The target was a bacterial serine/threonine protein kinase.

Target sequence: MDREVTALGETYRIIRLLGHGKGGYSYLAEKDNRQFVLKQIHHEPCDYYTFGNKIEAERRDYERLKQAGIRIPEMIAIDEKTERIVKEYIEGDTVFDLVRSGQSAAPYLEQVREMAGKAKAAGLNIDYFPTNFVIRNGLIWYVDYECNEYMDEWNLENWGIRYWSRTPEFEEYLAQHPE

Starting minibinder: MKAKIKYLDKETARELYEKLKNEPLIHVEKFKNVVMIIKLNEEEDKKRSKLMKEYKEKLKKIIKRLAKMEDEEEIARILRRIIKQFYRFFFSPI

Co-folded model of the target and the binder:
């Protein structure tokens, strides 16, 4: 990625890489002394494929979550020609890091249950794994747009909640993914 | 583990499924024009077997539900979530 890139004619300075997913690279970026997440969609070979338009999938997911009232980063820009998406940057620790460090996620459980209720009411699941949740000023934010048709098997109570504390399942995950 | 989601015409999808369904170390599912293929080595297959034992009924319900769906893009997104679960808990990160 170049040190400066454009999206919809606006120039962003790339600060650092935040993460690399199967569909894109996410960067911390700056414009006018404000920080953003800039996602560069890529088409690199991978072990499995997402078919369909990645931009439209991200837009659809954002709109569904926003309509459901889920606290998510604002989508600032979608530049289809460069395949760049600019989103609000939510600065803070993840719930995963909190739990990994030995701290309790108890202060945030009511919030994620409320979020899960809103998602279910909209017919959706989000990915409740705690790396997807950032704590900013006492509030949790779902910092991914991925959502799917609601299924009990992947909801908070039946799946995700086990990873919001130092359960045997959380410890097994850590053992397989040492830092 | 190697996993692929293929979008194929109906006949090709059926033929691929039939070819692979009995292959050792391969888990394959077909949902209309969408085929999910997961190939494991022996160590990964042991981990998958444990996951299947622990979540067998859950995965059966998901698979039955997918078989009734018409939206091929949503089918593939749910299959990607299943593959992500295998990677997250028992294999290398995605």

All structures and effects on binding were predicted by computer rather than measured.

The first candidate carried E73A, in binder helix 4, where Glu73 lay against the target's Phe51. Predicted affinity fell. The binder could not be placed reliably on the target, so there were no new contacts to explain the drop, and the starting sequence remained the working design.

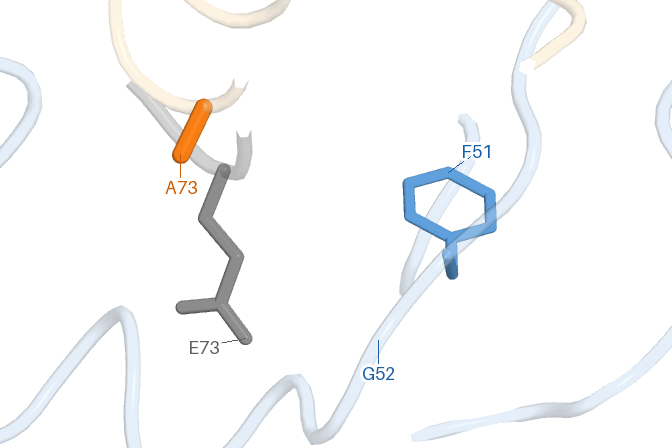
E73A beside target Phe51 and Gly52, with the old side chain in gray, the new one in orange and target residues in blue. Here and below, any dashes link polar atoms that lie close in one sampled model; a bond that most other predictions lack is treated as absent in the text.

A3V enlarged Ala3 in the binder's first strand, which touched target Tyr48 and shared a backbone hydrogen bond with it. This candidate was a poorer predicted binder and was set aside. Its position on the target was uncertain, leaving it unclear whether the branched valine crowded the site.

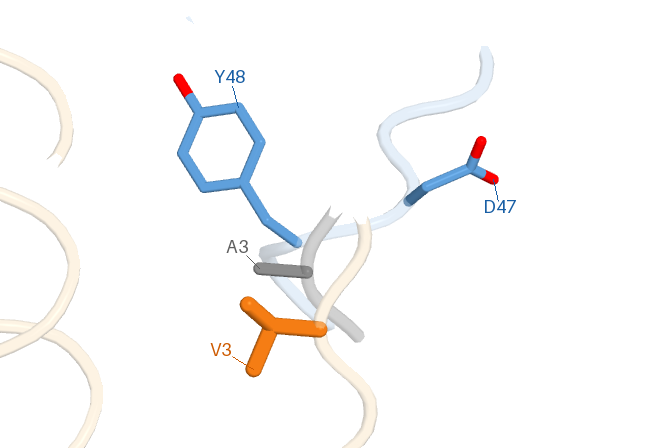
A3V with target Asp47 and Tyr48.

The next candidate combined R65F in helix 3 with R77E in helix 4. Binder Arg65 formed a salt bridge with target Glu149, hydrogen-bonded to the Tyr150 backbone and touched Met151. Binder Arg77 paired with target Asp61 and bonded to the Cys147 backbone, close to the positive Arg60 and Arg64. The pair was predicted to weaken binding and was dropped. No dependable model of the complex emerged. Removing two partners of acidic target residues may have been costly, but neither edit was tested alone.

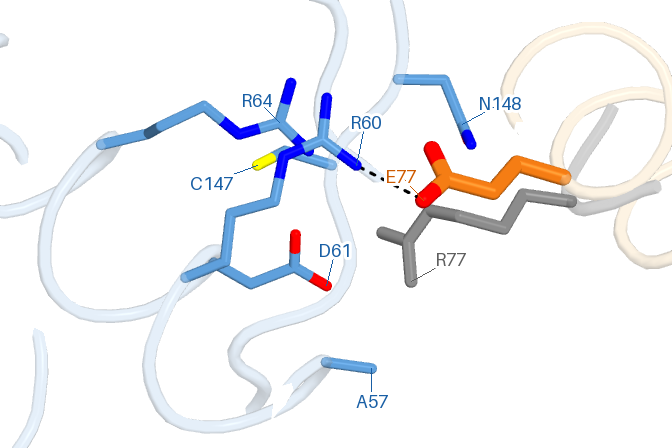
R77E among target Arg60, Asp61, Arg64 and Cys147.

I62A and E74F came together. In helix 3, Ile62 rested on target Met151, Glu153 and Trp154. In helix 4, Glu74 paired with target Arg60 and bonded to the backbone of Glu149, despite sharing its charge. The candidate was expected to be a weaker binder and was not kept. Its binding arrangement was unresolved, so the loss could not be traced to either edit.

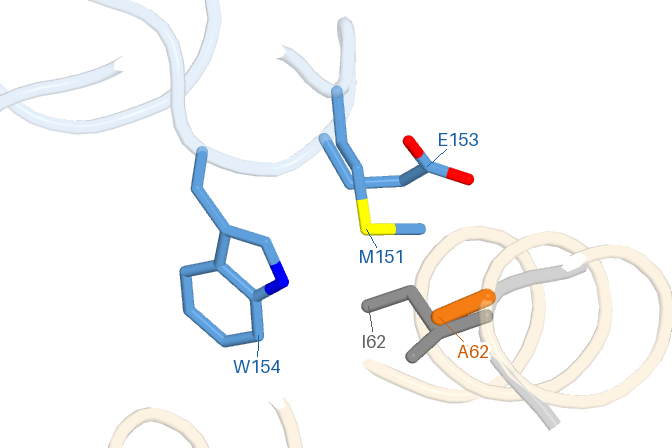
I62A with target Met151, Glu153 and Trp154.

R81F and F89Q both altered helix 4. Arg81 had touched target Trp154 and formed a salt bridge with Asp127, while Phe89 sat among the target's aromatic Phe129, Trp159, Tyr163 and Tyr173. Predicted affinity rose sharply, and this became the working design. Phe81 lay against target Asp127, Met151 and Trp154, and Gln89 touched and hydrogen-bonded to Tyr163. Binder Glu54 gained a salt bridge with target Arg162, while Ala3 and Lys4 lost their backbone bonds to the target. A nonpolar side chain plausibly suited the methionine and tryptophan, and an amide the tyrosine, though each edit's share was unknown.

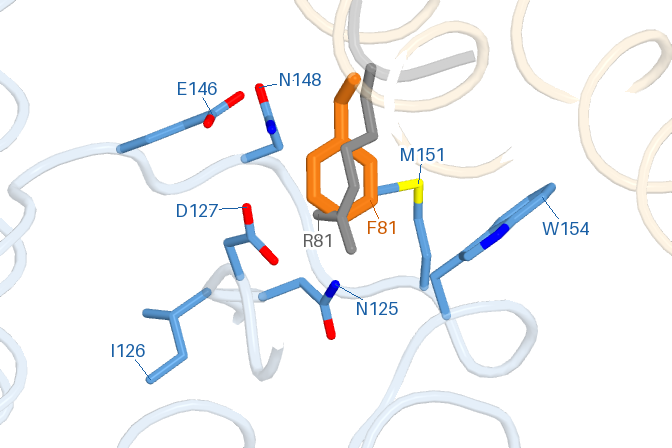
R81F near target Asp127, Met151 and Trp154.

N22K changed a helix 1 residue with no lasting target contact, and the accompanying I62S replaced the isoleucine lying on target Met151, Glu153 and Trp154. The result was a better predicted binder, and both edits were carried forward. Lys22 remained outside the interface, whereas Ser62 hydrogen-bonded to target Glu153 and Trp154, and binder Lys61 gained a salt bridge with target Asp152. A small polar residue may have fitted this partly acidic loop well, although the serine's effect was not isolated.

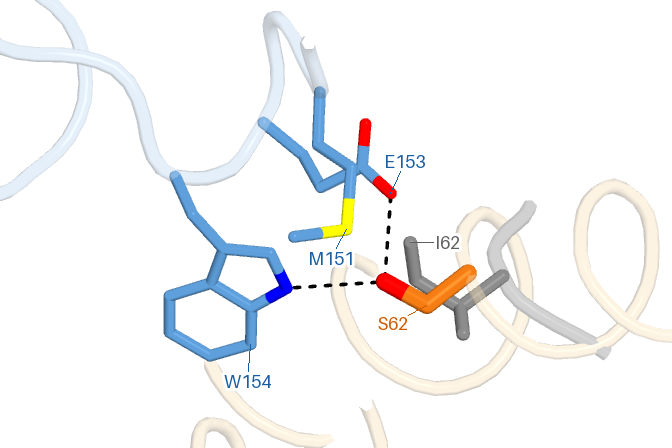
I62S with target Met151, Glu153 and Trp154.

Y7L in strand 1 and E73S in helix 4 replaced two residues that touched target Phe51. Predicted affinity was about level, and the working design stood. Leu7 still reached Phe51, suggesting that an aliphatic group could stand in for the ring. Ser73 held no consistent contact, and binder Arg77 lost its bond to the target's Cys147 backbone, with no evident net cost.

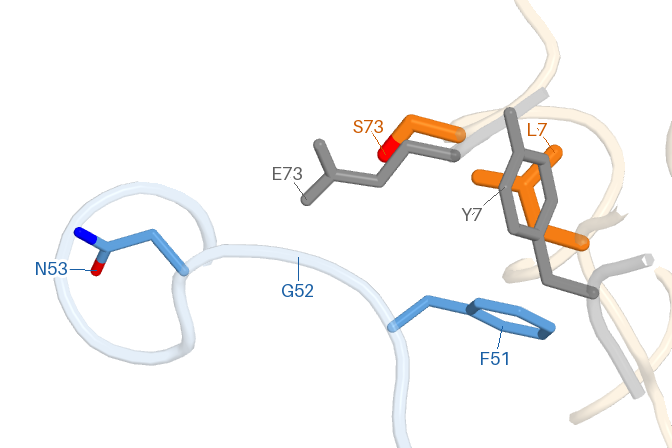
E73S and Y7L around target Phe51, Gly52 and Asn53.

P93I altered the binder's C-terminal loop, where Pro93 leaned on target His177. Binding was predicted to stay much the same, so the edit was not adopted. Ile93 found no stable partner. Binder Tyr55 gained hydrogen bonds to target Trp159 and Tyr163, while binder Lys58 and Gln85 each lost a contact with Trp159, changes that may have cancelled out.

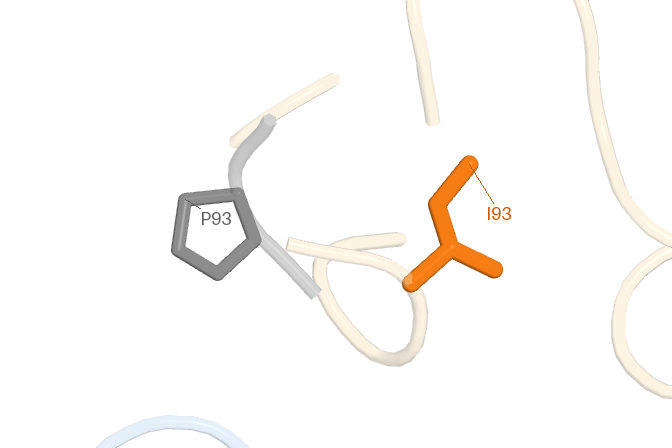
P93I, with the old binder overlaid on the new pose and no target residue near enough to draw.

F81L exchanged the helix 4 ring that contacted target Asp127, Met151 and Trp154. The candidate was an about equally good predicted binder, and Phe81 was retained. Leu81 only grazed target Glu146, Asn148 and Met151, so an aromatic ring did not appear essential here.

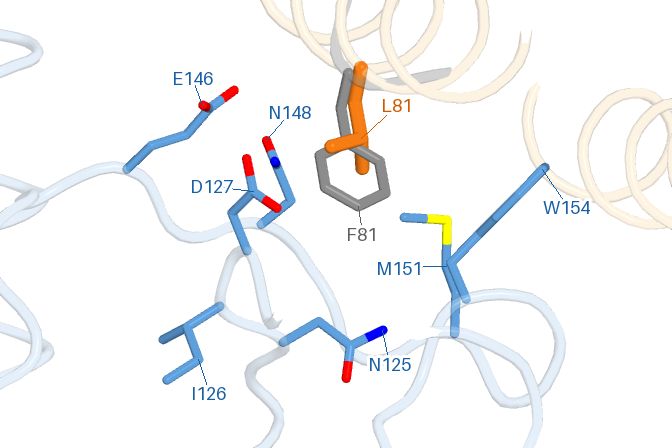
F81L among target Asp127, Glu146, Asn148, Met151 and Trp154.

E54R reversed the charge of a helix 3 residue that formed a salt bridge with target Arg162. The edit was predicted to strengthen binding and entered the working design. Arg54 paired with target Glu169 instead, though it remained near the positive Arg162. Binder Tyr55 gained hydrogen bonds to target Trp159 and Tyr163, and binder Ile5 met target Phe51. Switching partners may have seated helix 3 more favorably.

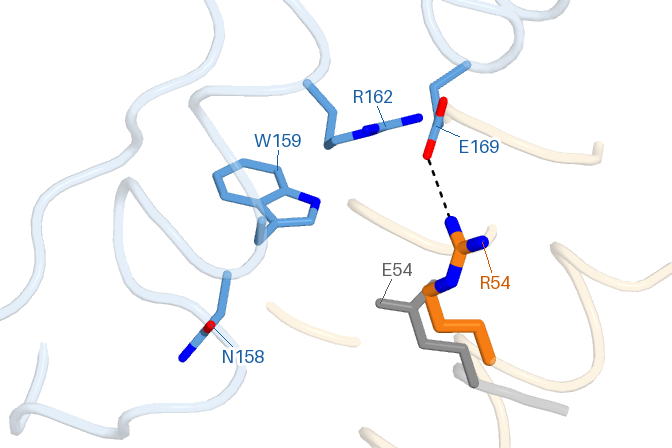
E54R with target Asn158, Trp159, Arg162 and Glu169.

K58L and L59I changed neighbors in helix 3. Lys58 hydrogen-bonded to the backbones of target Glu153 and Asn158 and lay along Glu153 and Trp154, while Leu59 had no regular target contact. Predicted affinity fell, and neither edit was kept. Leu58 touched target Glu153, Trp154 and Trp159, and Ile59 stayed off the interface. Leucine's side chain cannot donate hydrogen bonds, which probably contributed to the loss.

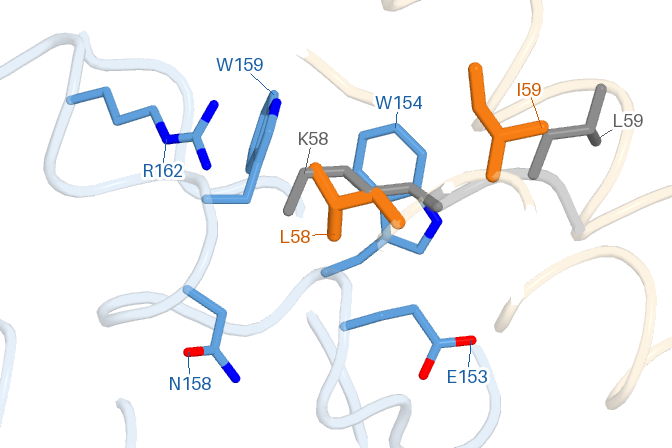
K58L and L59I near target Glu153, Trp154, Asn158 and Trp159.

Another candidate paired R80M with K84P in helix 4. Arg80 bonded to the backbones of target Tyr48 and Phe51 and touched Tyr48 and Tyr49, while Lys84 formed salt bridges with target Asp127 and Glu146. It was expected to be a much weaker binder and was discarded. Met80 contacted target Lys22, Tyr48 and Tyr49 without the hydrogen bonds, and Pro84 made no lasting contact. The lost polar interactions and proline's tendency to disrupt helices could both have mattered.

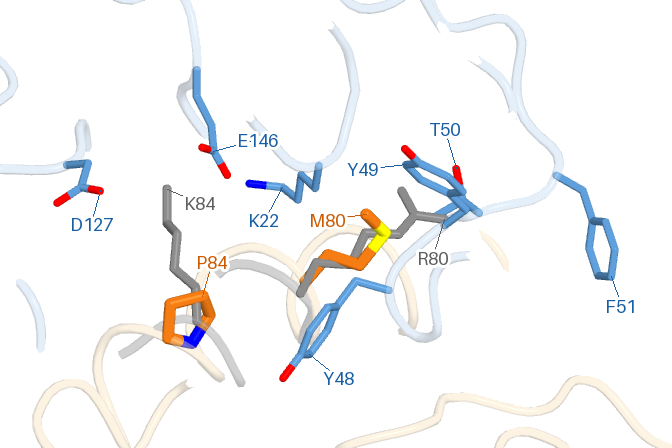
R80M and K84P with target Tyr48, Tyr49, Phe51, Asp127 and Glu146.

K58L was then combined with A76K, replacing both the lysine bonded to the target backbone and a helix 4 alanine that touched target Phe51. This was a poorer predicted binder, so the working design was unchanged. Leu58 rested on target Glu153 and Trp154, Lys76 had no steady partner, and binder Ile5 lost its backbone bond to target Asp47 and its contact with Phe51. The missing hydrogen bonds were a likely cause, while the part played by A76K was unclear.

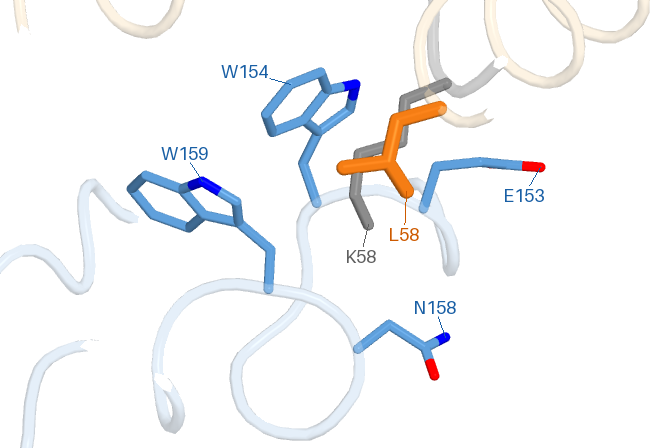
K58L beside target Glu153, Trp154, Asn158 and Trp159.

K58L was also made alone, at the lysine that reached the backbones of target Glu153 and Asn158. Predicted affinity fell steeply, and Lys58 stayed. Leu58 touched only Glu153, and binder Ile5 lost contacts with target Asp47, Tyr48 and Phe51. This supported an anchoring role for the lysine's hydrogen bonds, although the contacts did not clearly explain why the lone edit cost more than either pairing.

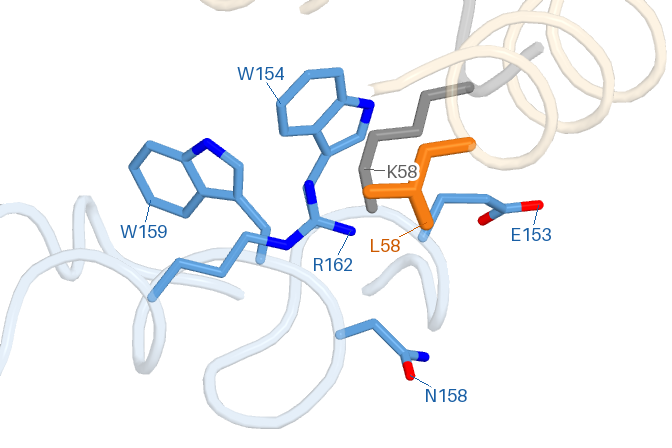
K58L with target Glu153, Trp154, Asn158, Trp159 and Arg162.

R77K kept the positive charge of a helix 4 residue that paired with target Asp61 and hydrogen-bonded to Asn148 and the Cys147 backbone, near Arg60 and Arg64. The edit was predicted to weaken binding and was not taken up. Lys77 preserved the salt bridge and hydrogen bonds, so its own contacts did not account for the result. A shift in the binder's seating was possible, since its Ile5 and Leu51 lost touch with target Phe51 and Glu169, respectively.

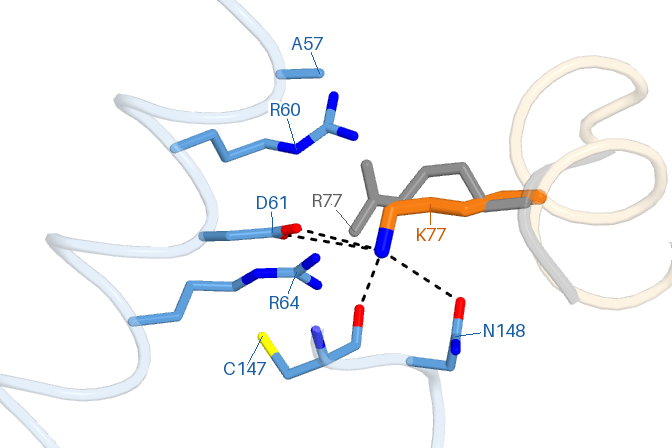
R77K among target Asp61, Arg64, Cys147 and Asn148.

The best design overall carried N22K, E54R, I62S, R81F and F89Q, and was a far better predicted binder than the start, with a confidently modelled interface.

Final sequence: MKAKIKYLDKETARELYEKLKKEPLIHVEKFKNVVMIIKLNEEEDKKRSKLMKRYKEKLKKSIKRLAKMEDEEEIARILRFIIKQFYRQFFSPI

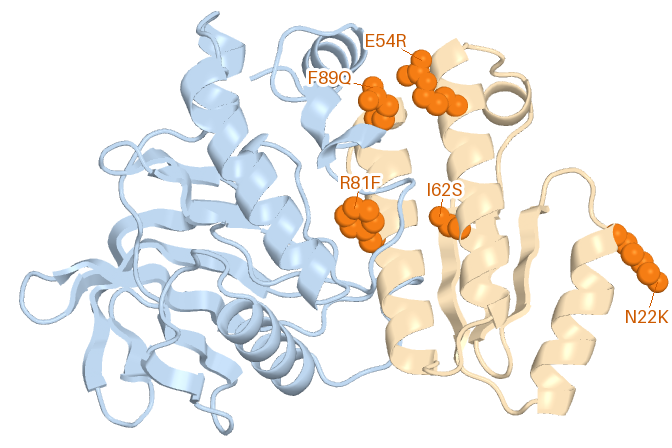
The whole final complex, with the target in pale blue, the binder in pale orange and side chains that differ from the start as orange spheres.

The predictions favored an interface carried by binder helices 3 and 4. In helix 3, they favored arginine at 54 facing target Glu169, lysine at 58 bonding to the target backbone and, as part of a paired edit, serine at 62 beside target Glu153 and Trp154. In helix 4, they favored a nonpolar residue at 81 (phenylalanine or leucine) together with glutamine at 89 against target Tyr163. They also supported keeping Arg77, Arg80 and Lys84, which met the target's acidic side chains and backbone, the latter two having been tested only together. Positions 7 and 93 tolerated the aliphatic replacements tried.

The predictions argued against leucine at 58, lysine at 77 and the combination of Met80 with Pro84, as well as valine at 3 and alanine at 73 in the starting design. Added hydrophobicity was no general remedy: it appeared to suit position 81, beside target Met151 and Trp154, but predicted affinity fell in every candidate that replaced a charged side chain bonded to the target backbone with a nonpolar one.